# Fitting a minibinder to a MazG helix

How can one small protein cover both greasy side chains and the charged groups beside them? Burying nonpolar surface is generally favorable, but polar groups need partners to replace the water they lose. This site on the MazG nucleotide pyrophosphohydrolase domain poses that problem to a 63-residue, three-helix minibinder. All structures and binding effects here are computed, not measured.

Target sequence: MITLNRLAKRCFEIALKRKKMTESTSPKAVVLAISSEWRELAEAGKERSNHIPSWSEREEEAADVIIATLTYLEKIGCNDIEQLLKDKVEFNSYRTK

Starting binder: SRVARERAGVERIARRIYETFRRVARGQGDDAAAQRFRAWQLRTLPTLTVDDLRFLLRHDADR

Co-folded model of the target and the binder:
Amino acid sequence: MITLNRLAKRCFEIALKRKKMTESTSPKAVVLAISSEWRELAEAGKERSNHIPSWSEREEEAADVIIATLTYLEKIGCNDIEQLLKDKVEFNSYRTK
Amino acid sequence: SRVARERAGVERIARRIYETFRRVARGQGDDAAAQRFRAWQLRTLPTLTVDDLRFLLRHDADR
Repeated sequence: MITLNRLAKRCFEIALKRKKMTESTSPKAVVLAISSEWRELAEAGKERSNHIPSWSEREEEAADVIIATLTYLEKIGCNDIEQLLKDKVEFNSYRTK
Repeated sequence: SRVARERAGVERIARRIYETFRRVARGQGDDAAAQRFRAWQLRTLPTLTVDDLRFLLRHDADR
């Protein structure tokens, strides 16, 4: 079973190879890339993805937001993405606002 | 210059993202969220290095 950190490292490696990311690319630039994927998600419909037809376009674009965010977390050195998510979900379950 | 054209390209991408965000935020009655997002973009865009610009242009082309 792949861990979230191993998946994030693979996302980052693909960005290095394909998207011209370098070790010097700023985390802020990756945040802008996340917002670009968010825009695609906001515009996505129920139709089948042209690239991965087993999934809908909106599922594909949601995955792209997740992929860009995992790339960001790897870029900033998040050591345990699964624990991060668990901690935040637990916090959210108790918040009153 | 090439870098100036690359920067203008990223600014156009950012503006398109903002327009979508503004449309969504307006539909939820929260224009202030869109204004805060745009303010963040305007503070962030001038800080981007040449490497950042090229990453963002490739990311957009590769969608």

Target residues are always labelled as such; all others belong to the binder. Each trial modifies the current lead, initially the starting binder, and mutations carry forward only where stated.

## The central target helix

Trial 1. R16 sits near the like-charged target R39, and F21 rests against target W38. Is R16K with F21L neutral for binding?

Result: No, it is predicted to be detrimental. K16 touches target R39, and L21 still meets target W38. Losing the aromatic ring may matter, but neither mutation is tested alone.

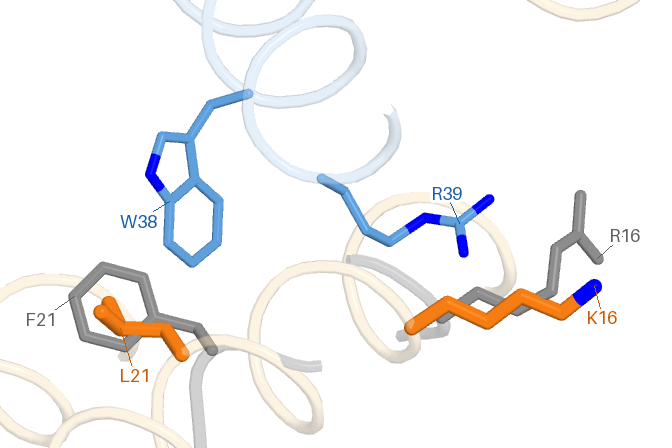
R16K and F21L beside target W38 and R39, with old side chains gray, new ones orange and target residues blue. Dashes in these pictures mark polar contacts in a single prediction; a bond that most other predictions lack is treated as absent in the text.

Trial 2. D60, in helix 3, has no steady target contact. Should D60E raise or lower affinity?

Result: It is expected to raise it, and D60E joins the current lead. E60 forms a hydrogen bond with target S36 and a salt bridge with target R39. The extra methylene probably supplies the reach, outweighing repulsion from target E40.

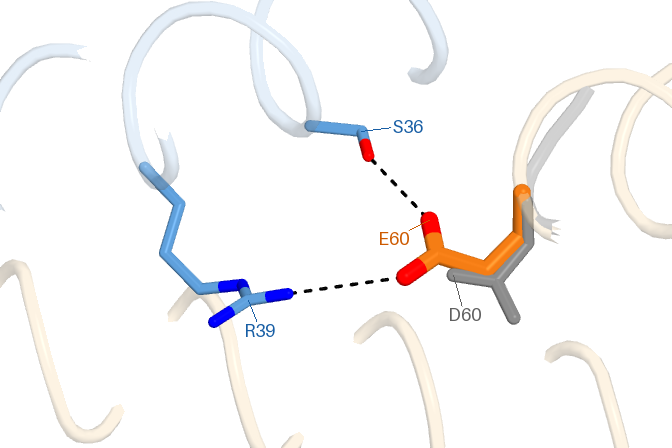
D60E with target S36 and R39.

Trial 3. T20, in helix 1, touches target W38 and R39 and hydrogen-bonds to target E43. T47, in helix 2, hydrogen-bonds to target K28. Is T20M with T47E cause for worry?

Result: Yes, predicted binding is far worse. The variant cannot be placed reliably, so its contacts are unknown. Losing either hydroxyl could contribute.

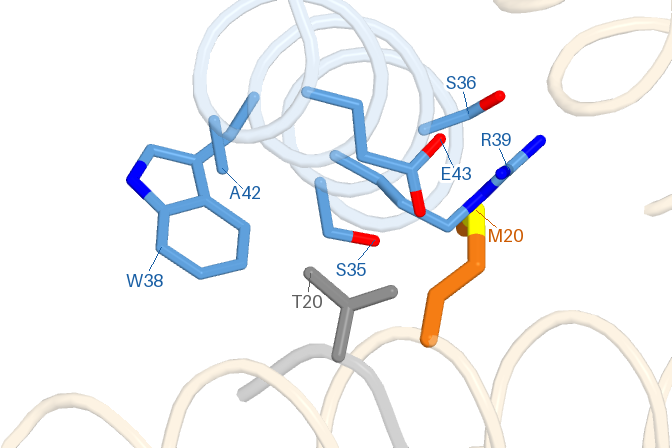
T20M laid onto the earlier pose, near target W38, R39 and E43.

Trial 4. F21, in helix 1, lies against target W38. How does F21Y affect recognition?

Result: Modelled recognition is essentially unchanged, and the current lead stays. Y21 keeps that contact, suggesting that the hydroxyl adds little.

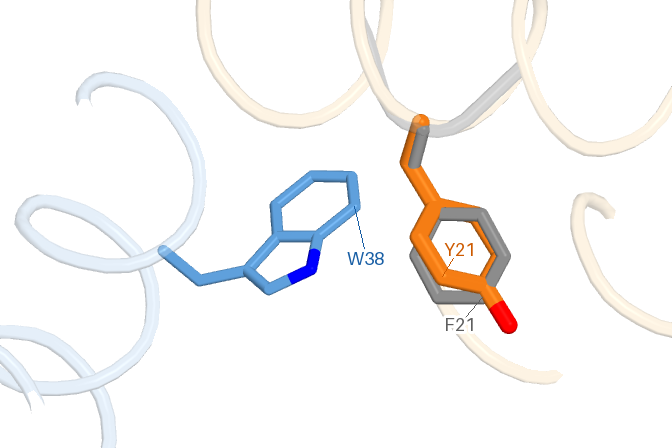
F21Y beside target W38.

## The target loop and neighboring helical surface

Trial 5. In helix 3, R54 grazes target K19 and K20, while F55 nestles among target K19, M21, T25, A29, V30 and A33. Does R54P with F55L bind worse than the current lead?

Result: Yes, far worse by prediction. P54 remains peripheral. L55 gains a backbone hydrogen bond with target K20 but loses target K19, M21 and T25. Leucine may underfill the pocket, and proline may distort the helix.

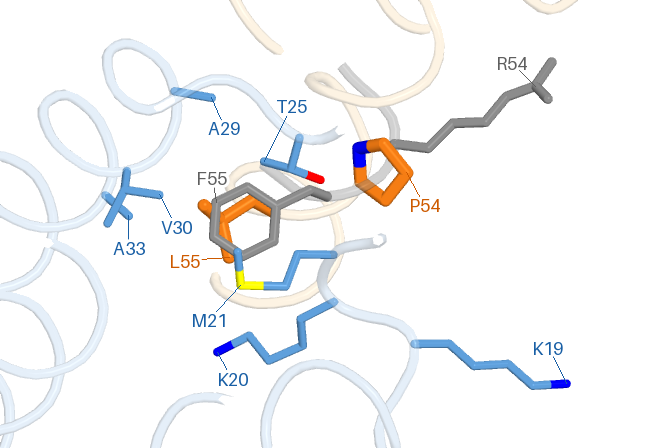
R54P and F55L near target K19, K20, M21 and A29.

Trial 6. F21 contacts target W38, while its neighbor R22 has no steady target partner. Suppose F21Y and R22A are present: is the binder poorer?

Result: Yes, it is predicted to be much poorer. Y21 now hydrogen-bonds to target R39, and the salt bridge from R23 to target E43 disappears. Since F21Y alone is neutral, R22A or the combination seems responsible, perhaps by shifting helix 1.

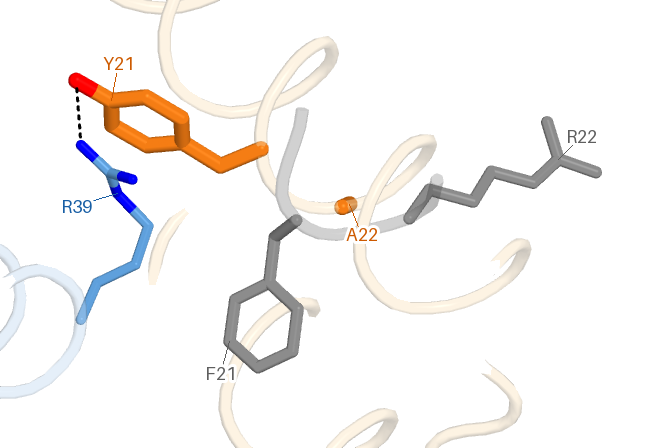
F21Y and R22A near target R39, with the old binder laid onto the new pose.

Trial 7. R58 touches target K19 and K20 and hydrogen-bonds to the backbone of the like-charged target R18. Terminal R63 lies against target E37 and E40. Is R58L with R63Q neutral?

Result: Yes, computed binding is about the same, and neither is kept. L58 retains the lysine contacts, shedding both the hydrogen bond and the repulsion. Q63 hydrogen-bonds to target S36 and E37. Gains and losses may cancel.

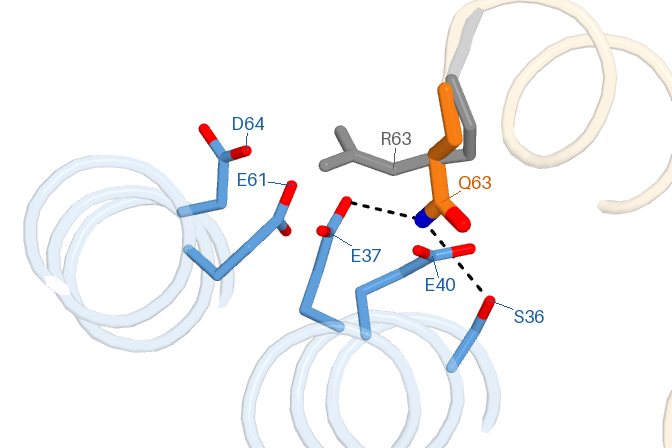
R63Q with target S36, E37 and E40.

Trial 8. T20 hydrogen-bonds to target E43, while D52, early in helix 3, bonds to the backbone and side chain of target S26. Should T20I with D52S enhance or reduce affinity?

Result: A large reduction is expected, with no dependable binding arrangement. Isoleucine lacks a hydroxyl and serine is shorter than aspartate, so either could remove a polar anchor.

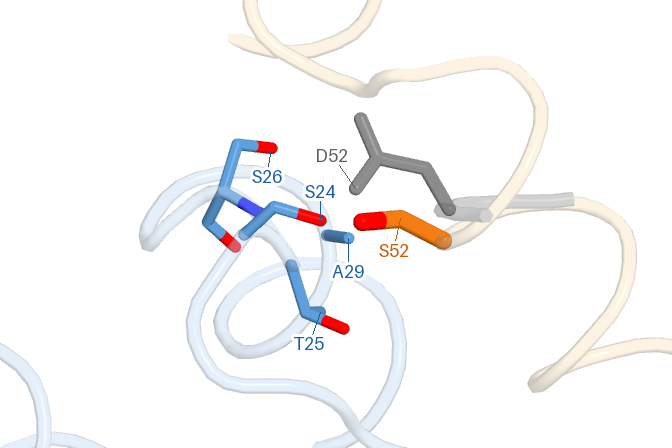
D52S laid onto the earlier pose, beside target S24, T25, S26 and A29.

Trial 9. I17, in helix 1, touches target S35, S36 and R39. D51, in helix 3, hydrogen-bonds to target S24. Might I17T with D51E wreck binding?

Result: No, predicted binding improves, and both enter the current lead. T17 adds a hydrogen bond to target R39, while E51 only brushes target S24. Threonine plausibly suits these polar surroundings, though its contribution is not isolated.

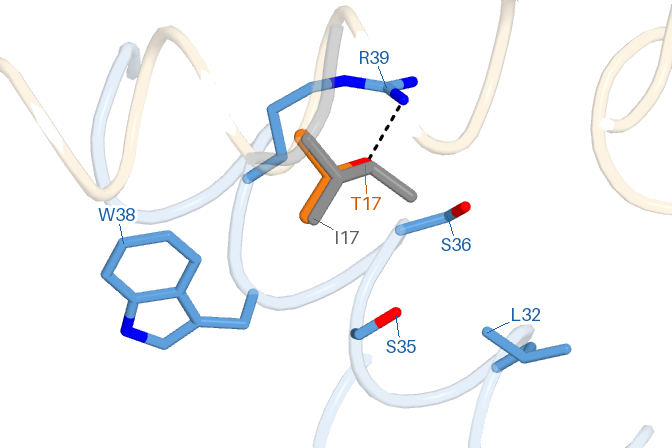
I17T among target S35, S36 and R39.

## Around the target's nonpolar patch

Trial 10. V24, in helix 1, skims target W38, and F55 fills the pocket between the target's loop and helix. What does V24Q with F55Y do to recognition?

Result: Predicted recognition suffers greatly, and no trustworthy pose emerges. The pocket may not accommodate a hydroxyl, but V24Q could also be responsible.

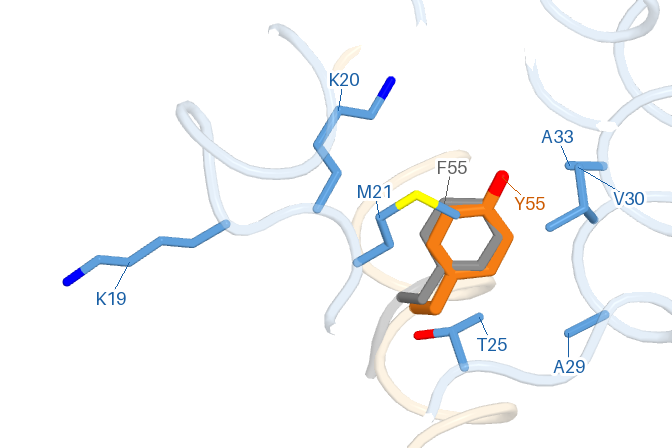
F55Y among target M21, T25, V30 and A33.

Trial 11. L56, in helix 3, covers target A29, L32 and A33. Is L56F worse than the current lead?

Result: Yes, modelled binding is worse. F56 keeps target L32 and A33 but trades target A29 for S36. The larger ring probably fits this surface less snugly.

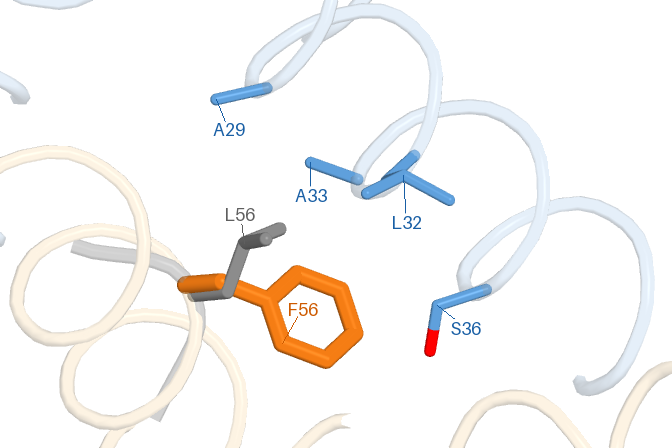
L56F with target A29, L32, A33 and S36.

Trial 12. F21 meets target W38, L56 covers the nonpolar patch, and D62, late in helix 3, grazes target R18 and K19. Would F21Y, L56F and D62E together make a poorer binder?

Result: Yes, a poorer one is predicted. Y21 keeps its partner and E62 forms a salt bridge with target R18, but F56 again leaves target A29. The bridge apparently cannot offset the cost of L56F.

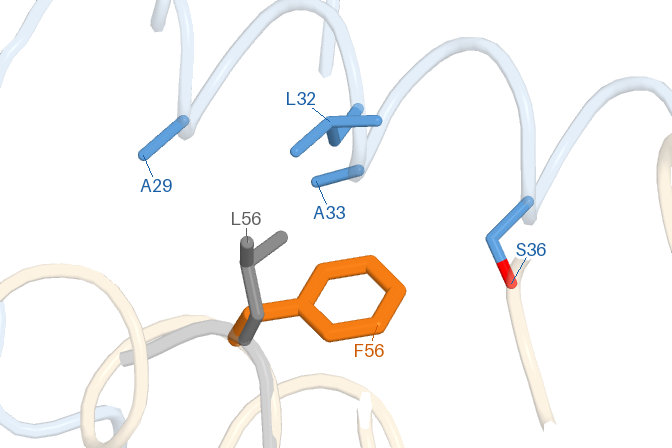
L56F in the triple mutant, with target A29, L32, A33 and S36.

Trial 13. V24 skims target W38, F55 occupies its pocket, and E60 links target S36 and R39. Is combining V24A, F55I and E60D neutral?

Result: No, it is predicted to be highly detrimental. A24 loses contact, I55 reaches only target K20 and M21, and D60 keeps the salt bridge without the bond to target S36. Each shorter side chain may contribute.

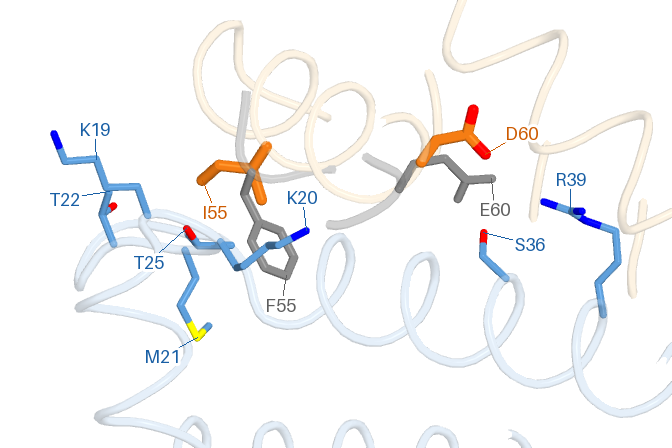
F55I and E60D with target K20, M21, S36 and R39.

## Along binder helices 2 and 3

Trial 14. F37, in helix 2, rests on target S35, and loop residue L48 covers target A29 and L32. Should F37Y with L48A strengthen or weaken binding?

Result: It is expected to weaken it greatly. Y37 gains a hydrogen bond to target S35, but A48 has no steady contact. Uncovering nonpolar surface probably costs more than that bond returns.

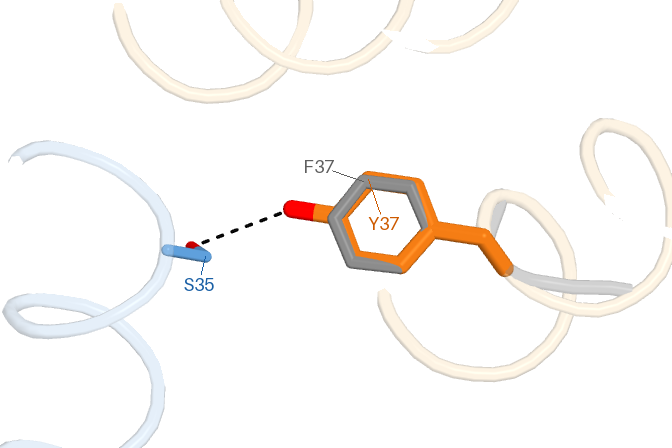
F37Y beside target S35.

Trial 15. W40, in helix 2, lies across target V31 and L32. Is W40L a threat to binding?

Result: Yes, binding is predicted to worsen. L40 has no steady target contact, and F37 loses target S35. Leucine seems too small to span the gap.

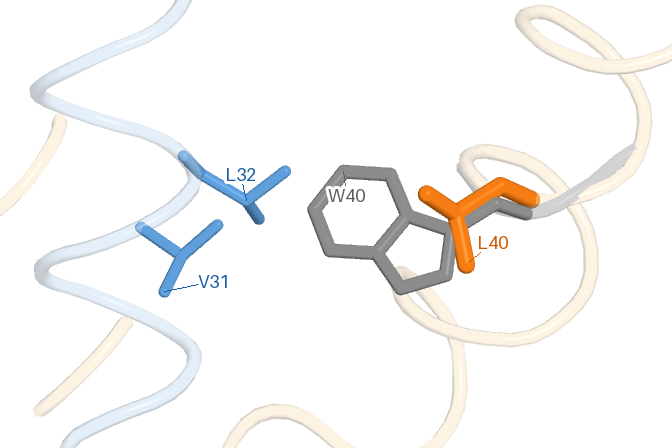
W40L with target V31 and L32.

Trial 16. Q28, in helix 1, and loop residue T49 lack steady target contacts. H59, in helix 3, touches target A33 and hydrogen-bonds to target K19 and E37. How do Q28R, T49S and H59Y affect recognition?

Result: Predicted recognition improves, and all three are kept. R28 and S49 still lack steady contacts. Y59 touches the same residues as histidine, hydrogen-bonding only to target E37. Its larger ring may pack better, but indirect effects of the other mutations remain possible.

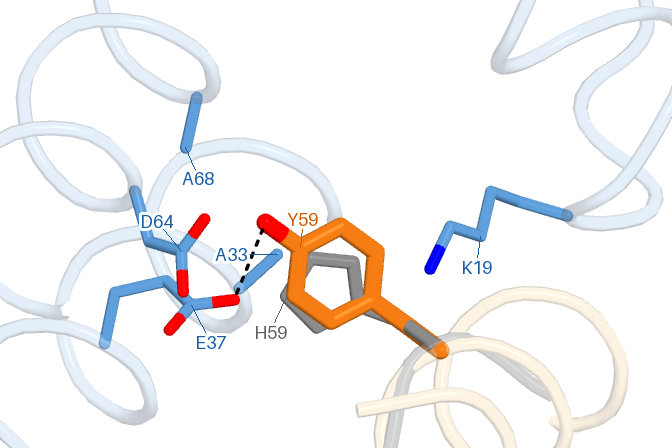
H59Y with target K19, A33 and E37.

## The whole interface

The best design carries I17T, Q28R, T49S, D51E, H59Y and D60E. It is predicted to bind far better than the starting binder, with a confidently modelled interface.

Final binder: SRVARERAGVERIARRTYETFRRVARGRGDDAAAQRFRAWQLRTLPTLSVEDLRFLLRYEADR

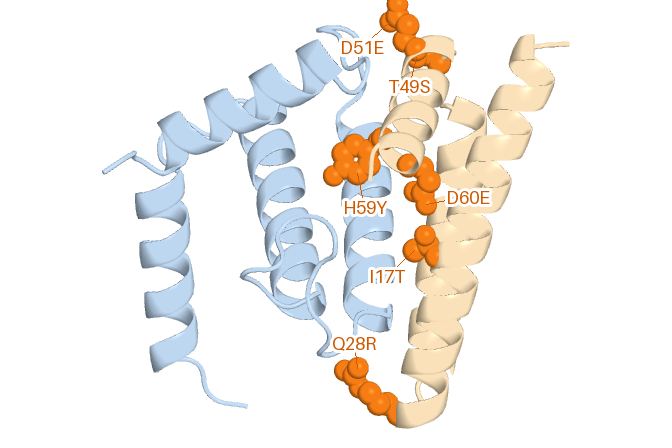
The final complex, with the target pale blue, the binder pale orange and mutated side chains as orange spheres.

The predictions favor a closely fitted nonpolar core: phenylalanine at binder position 55 in the pocket beside the target loop, leucines at 48 and 56 over target A29 and L32, and tryptophan at 40 across target V31 and L32. Either phenylalanine or tyrosine at 21 can meet target W38.

Around that core, they favor polar side chains that reach their partners, most clearly E60 with target S36 and R39. Evidence from combined mutations also supports T17 by target R39, T20 by target E43, D52 by target S26 and Y59 by target E37.

They disfavor phenylalanine at 56 and leucine at 40. With less certainty about individual causes, they also argue against replacing F55, T20 or D52, trimming L48 or R22 to alanine, and putting proline into helix 3.